Student: The target is a bacterial DUF1653 domain-containing protein.

Target sequence: MTLHARCGMLAPPTRQSPEEPAMTTPGIYQHFRNRQLYQVIGTAAHSETHEPLVMYRALYGDYGLWARPAAMFAETVEHEGRQVPRFALVKAL

Starting minibinder: MSEEERLYKLFIIIVAILELLEEKGSISEEKFEKFLKRIQEAYESGPSAESLQEEFLKILREI

In silico complex, binder last:
Amino acid sequence: MTLHARCGMLAPPTRQSPEEPAMTTPGIYQHFRNRQLYQVIGTAAHSETHEPLVMYRALYGDYGLWARPAAMFAETVEHEGRQVPRFALVKAL
Amino acid sequence: MSEEERLYKLFIIIVAILELLEEKGSISEEKFEKFLKRIQEAYESGPSAESLQEEFLKILREI
Repeated sequence: MTLHARCGMLAPPTRQSPEEPAMTTPGIYQHFRNRQLYQVIGTAAHSETHEPLVMYRALYGDYGLWARPAAMFAETVEHEGRQVPRFALVKAL
Repeated sequence: MSEEERLYKLFIIIVAILELLEEKGSISEEKFEKFLKRIQEAYESGPSAESLQEEFLKILREI
């Protein structure tokens, strides 16, 4: 008969692709206040709360790796009487 | 970390970013080599991480 049931190959993987938060474009950004550059590597889900976190590296100092809630990373702030992005995209990667 | 080490690390990070841009097709191999040369020259002649970062920013705006 048909072995095309392919039970092994069609067996659903235990898990589906995770709902990956791809909310922040990887790229080089500039912070509104200190004018320093940061590389956004990508967005991760907090393992316990599932809150999306933007992962980024400072391109100064000790080149530390940081994480920030995606909404806070993407927000605008008031600076010198204007609403500006907290992190302004310079070049998408 | 010493100033010299900090400058070298920034140079390596920038080169890695330029390599990524070329790998993804955002810049040609010819442009990559041109930008790499500019970053190398800024690294060798520039005294600070700030000057290297400024050259990198100029390159990014040209892409």

All structures and binding effects discussed here are inferred by computation, not measured.

The first design is Q53R. In helix 3, the binder's Q53 rests against target L37 and hydrogen-bonds to Q36 and the L59 backbone. What happens?

Tutor: It is predicted to bind far worse, so the starting sequence remains the working design. No reliable pose emerges. Arginine is longer and positively charged, and may fit poorly where glutamine's neutral amide sits.

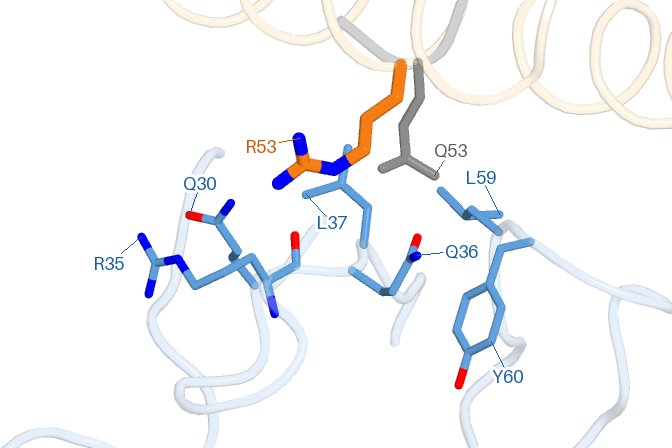
Q53R overlaid on the earlier pose near target Q36, L37 and L59, with the old side chain gray, the new one orange and target residues blue. In every panel, a dashed line is a polar contact in that particular model; the text follows the consensus of the predictions, so the two can differ.

Student: What about L21V? That leucine in helix 1 touches target L93.

Tutor: The ranking is essentially unchanged, and we keep leucine. Valine still reaches L93, so a smaller hydrophobic side chain seems adequate.

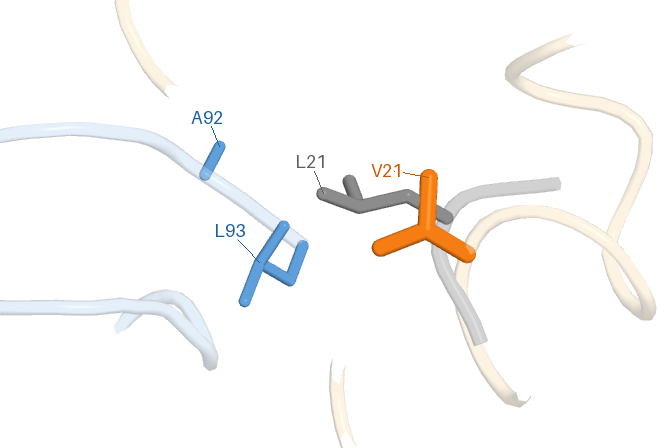
L21V beside target A92 and L93.

Student: Binder R6, in helix 1, lies against target G61 and Y63, and its backbone hydrogen-bonds to Y63. How does R6H fare?

Tutor: It ranks worse and is dropped. The binder cannot be placed with confidence, so contacts offer no explanation.

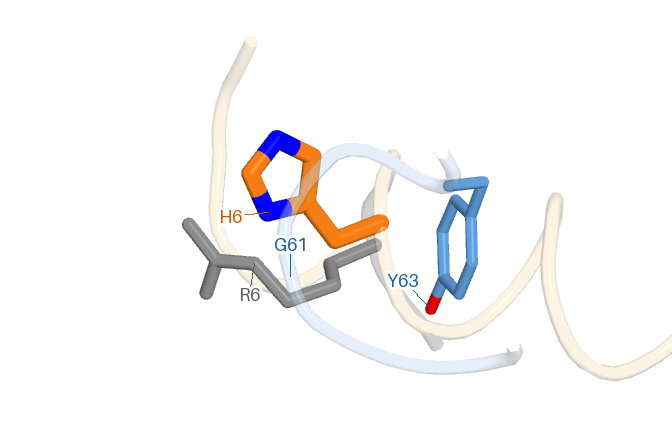
R6H overlaid on the earlier pose near target G61 and Y63.

Student: Next, L10K comes with S26Q. Binder L10 touches target L59 and Y63 from helix 1, while S26, in a loop, has no steady partner.

Tutor: The modelled interface improves greatly, and this becomes the working design. K10 still lies against Y63, bonds to it through its own backbone, and hydrogen-bonds to the L59 backbone. Q26 grazes target K91, A92 and L93. Elsewhere, binder Q53 trades its hydrogen bonds for one to the target's R35 backbone, F56 gains target L37, and R6 stops packing against Y63. Lysine may suit this loop by combining a greasy stem with a hydrogen-bonding tip, but the credit belongs to the pair.

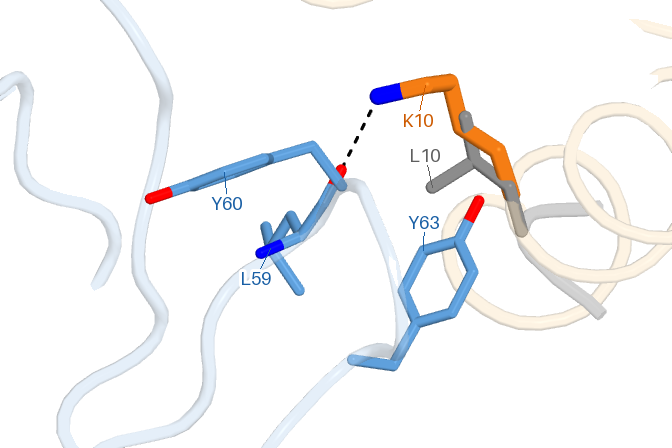
L10K among target L59, Y60 and Y63.

Student: And I13L, where the helix 1 isoleucine contacts target Y63?

Tutor: The calculation favors it, and it joins the working design. L13 keeps the Y63 contact, and binder I17 now also reaches target L59. Leucine's different branching may let the helix settle more snugly.

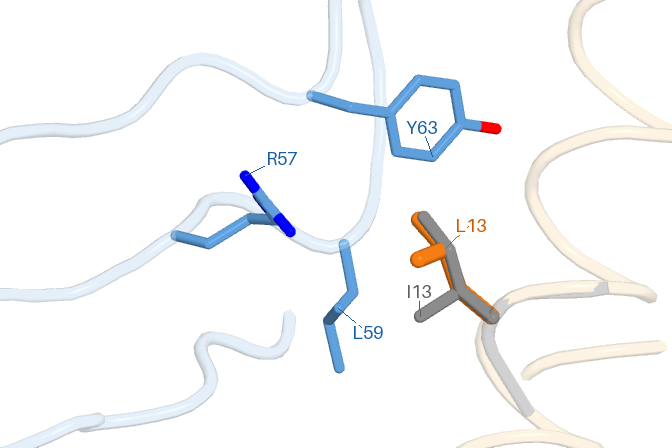
I13L near target R57, L59 and Y63.

Student: Suppose I17W and Q53W go in together. Binder I17 sits among target I28, Q39, L59 and L93, while Q53 meets L37 and the R35 backbone.

Tutor: That design ranks far worse and is discarded. It has no dependable pose. Tryptophan may be too bulky at either site or both.

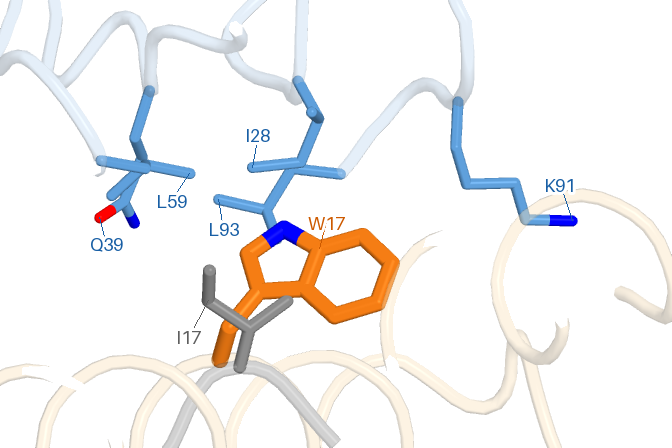
I17W amid target I28, Q39, L59 and L93.

Student: What does Q53R do alone, now that the glutamine bonds to the target's R35 backbone and touches L37?

Tutor: It is expected to hurt, so Q53 stays. Arginine keeps L37 but bonds to Q36 in place of R35. Glutamine reaches the target backbone in both working arrangements, which may be its advantage.

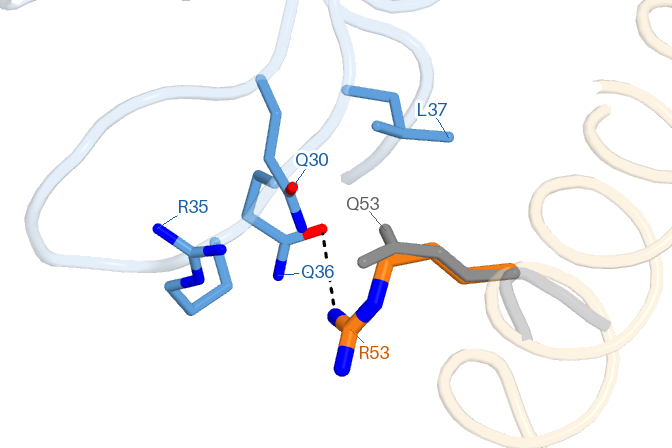
Q53R beside target R35, Q36 and L37.

Student: How about R6Y with L57V? Binder R6 contacts target G61 and Y63, and L57, in helix 3, covers target L37 and V90.

Tutor: The pair is strongly disfavored and left behind. Without a trustworthy pose, I can only suggest that valine falls short of the hydrophobic patch, or that a ring suits position 6 poorly, as R6H also hints.

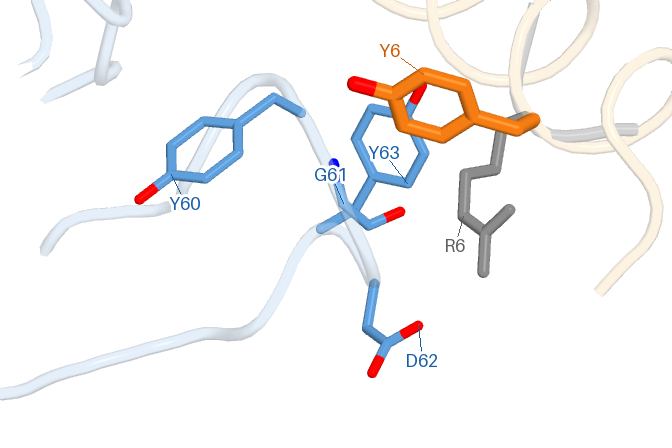
R6Y overlaid on the earlier pose near target G61, D62 and Y63.

Student: Another design pairs R6G with Q26Y. R6 has those same partners, and binder Q26 now hydrogen-bonds to the target's A92 backbone.

Tutor: Predicted binding is far worse, and neither is kept. G6 retains the backbone bond to Y63 but loses G61, while Y26 leans on target L93 without the A92 bond. That lost bond could matter, as could glycine's tendency to loosen helices.

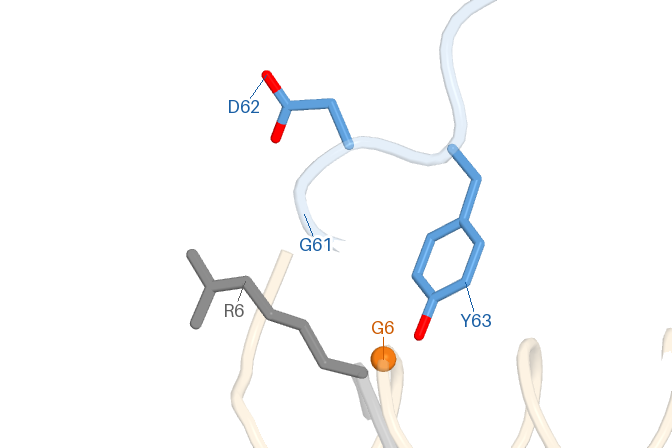
R6G beside target G61, D62 and Y63.

Student: Binder L60, in helix 3, nestles against target I28, V90 and K91. What does L60F do?

Tutor: The modelled interface deteriorates sharply, so leucine stays. The binder's placement becomes uncertain, perhaps because a rigid ring is too large for this spot on the target's strands.

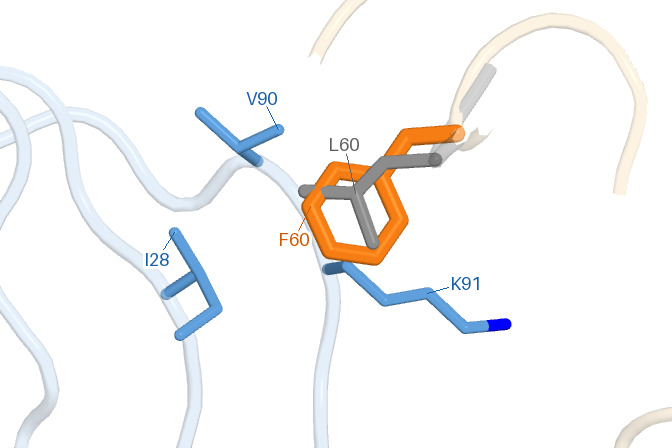
L60F among target I28, V90 and K91.

Student: What if K9M accompanies Q53R? Binder K9 touches target Y63 from helix 1, and Q53 still meets R35 and L37.

Tutor: This ranks far worse and is set aside. M9 keeps Y63, R53 keeps L37 and switches its bond to Q36, and binder K24 gains a bond to the target's L93 backbone. Q53R alone costs less, so K9M probably adds harm, though the contacts do not show why.

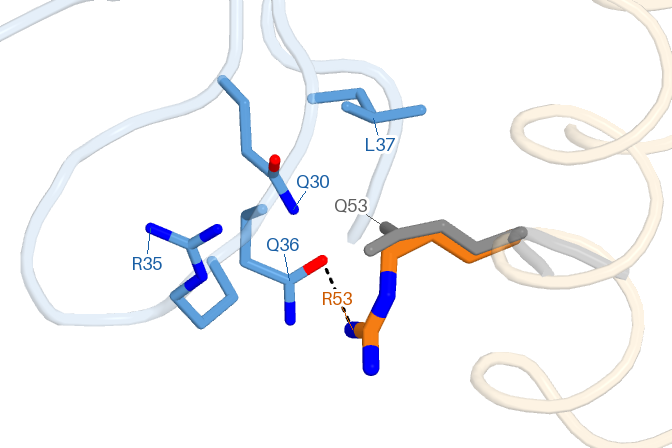
Q53R near target Q30, R35, Q36 and L37.

Student: And L21F, at the leucine that touches target L93?

Tutor: It is predicted to bind better and enters the working design. F21 spans target K91 and L93, while L93 gains binder Q26 and loses I17. Leucine and valine reach only L93, so the ring's extra reach plausibly helps.

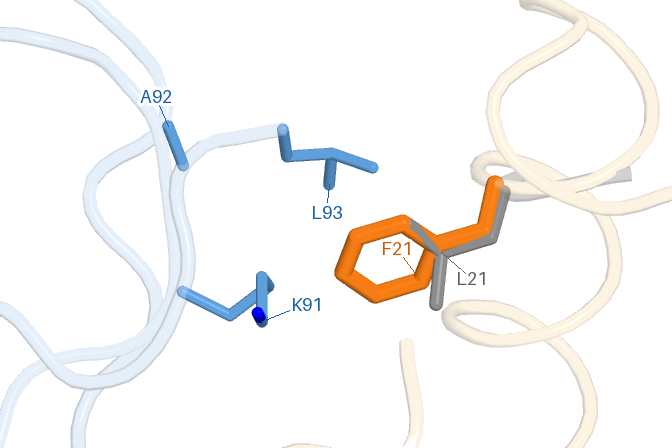
L21F beside target K91, A92 and L93.

Student: Binder K10 bonds to the target's L59 backbone and engages Y63. How does K10M compare?

Tutor: The calculation disfavors it, and lysine remains. Methionine preserves the Y63 contacts and adds target Y60, but the L59 bond disappears, as does one from binder R6 to the G61 backbone. Extra packing apparently cannot replace lysine's polar tip.

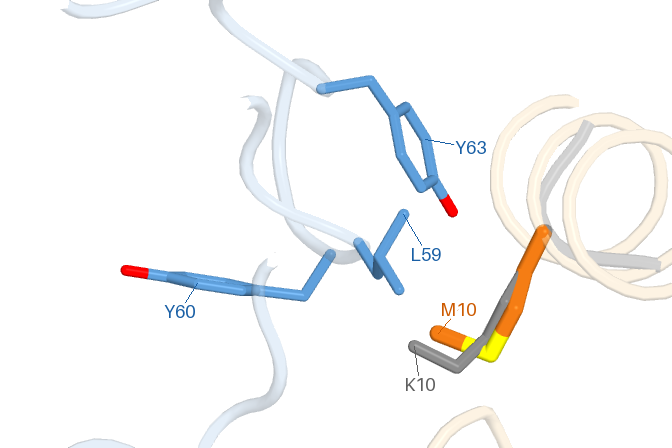
K10M near target L59, Y60 and Y63.

Student: Consider K10A with Q53R, changing the binder's links to target L59 and Y63 and to R35 and L37.

Tutor: Together they are expected to hurt badly, so we keep neither. A10 holds Y63 but not L59, R53 again bonds to Q36, and binder R6 loses its hold on G61. Giving up several bonds to the target backbone may explain it.

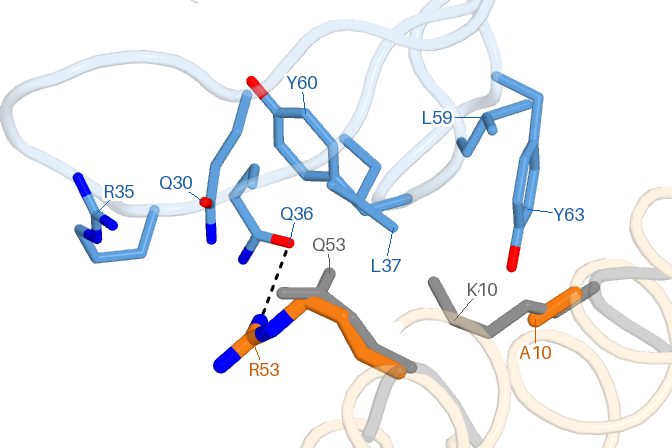
K10A and Q53R with target R35, Q36, L37, L59 and Y63.

Student: What about K10Q with Q53R, starting from those same contacts?

Tutor: It ranks worse than the working design, which stands. Q10 keeps Y63 but misses the L59 bond, R53 bonds to Q36, and binder R6 no longer packs against G61. The penalty is smaller than with alanine, perhaps because glutamine preserves more of lysine's length and polarity.

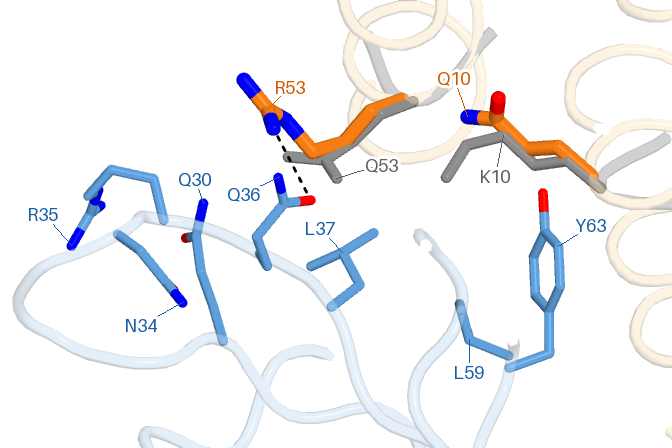
K10Q and Q53R with target R35, Q36, L37, L59 and Y63.

Student: How does K24I do with L60F? Binder K24, in helix 1, touches target L93, and L60 meets I28, V90 and K91.

Tutor: The design is predicted to bind far worse and is not retained. No convincing pose appears. L60F is damaging alone and may suffice to explain this, leaving the effect of K24I unknown.

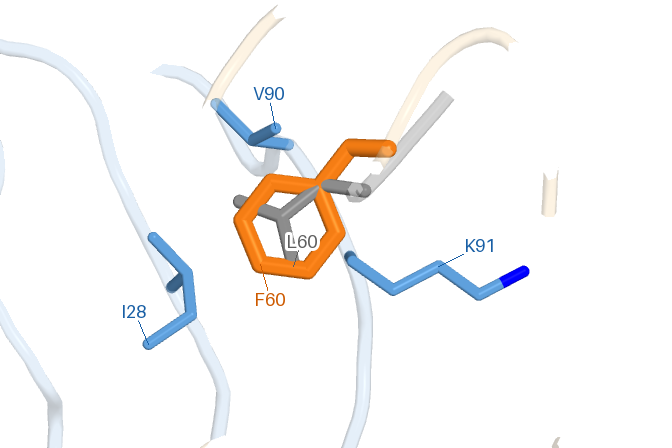
L60F beside target I28, V90 and K91.

Student: And R6K? Here the binder's arginine lies against target G61 and Y63, with hydrogen bonds to both.

Tutor: The calculation shows no real preference, so R6 stays. K6 keeps only its backbone bond to Y63, suggesting that the G61 contacts are dispensable when a long, positively charged side chain remains.

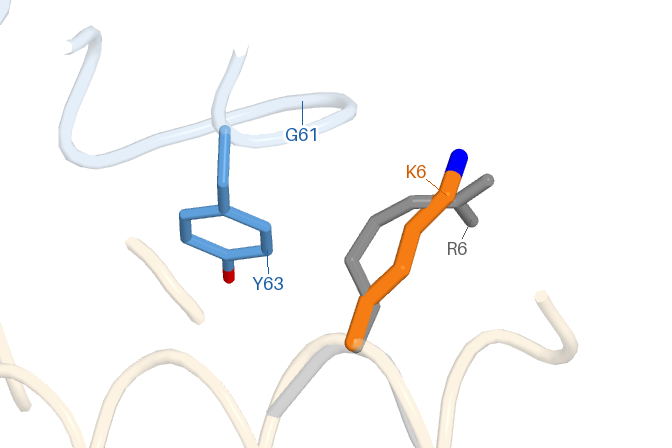
R6K near target G61 and Y63.

Student: Which design is best overall?

Tutor: The working design carrying L10K, I13L, L21F and S26Q. It ranks far better than the start, and its interface is confidently predicted.

Its sequence: MSEEERLYKKFILIVAILELFEEKGQISEEKFEKFLKRIQEAYESGPSAESLQEEFLKILREI

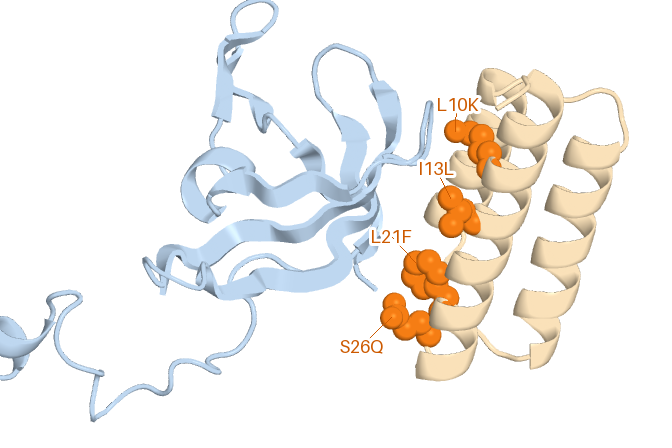
The whole complex, with the target pale blue, the binder pale orange and side chains that differ from the start as orange spheres.

Student: What does this target want from a binder?

Tutor: The predictions favor two helices laying hydrophobic side chains across the target's strands, with polar residues bonding to exposed backbone nearby. Binder I17, F56, L57 and L60 cover the patch formed by target I28, L37 and V90. Binder L20, F21, K24 and I63 gather around target K91 and L93, with phenylalanine preferred at 21.

Around the target's Y63 loop, they favor arginine or lysine at binder position 6, probably lysine at 9, leucine at 13, and lysine at 10 to reach the L59 backbone. Glutamine at 53 bonds to the R35 backbone, and glutamine at 26 to that of A92, although its separate value is untested.

They argue against arginine at 53, phenylalanine at 60, histidine at 6 and methionine at 10. Tryptophan at 17 or 53, tyrosine or glycine at 6, tyrosine at 26 and valine at 57 are also suspect, though each appears only alongside another mutation.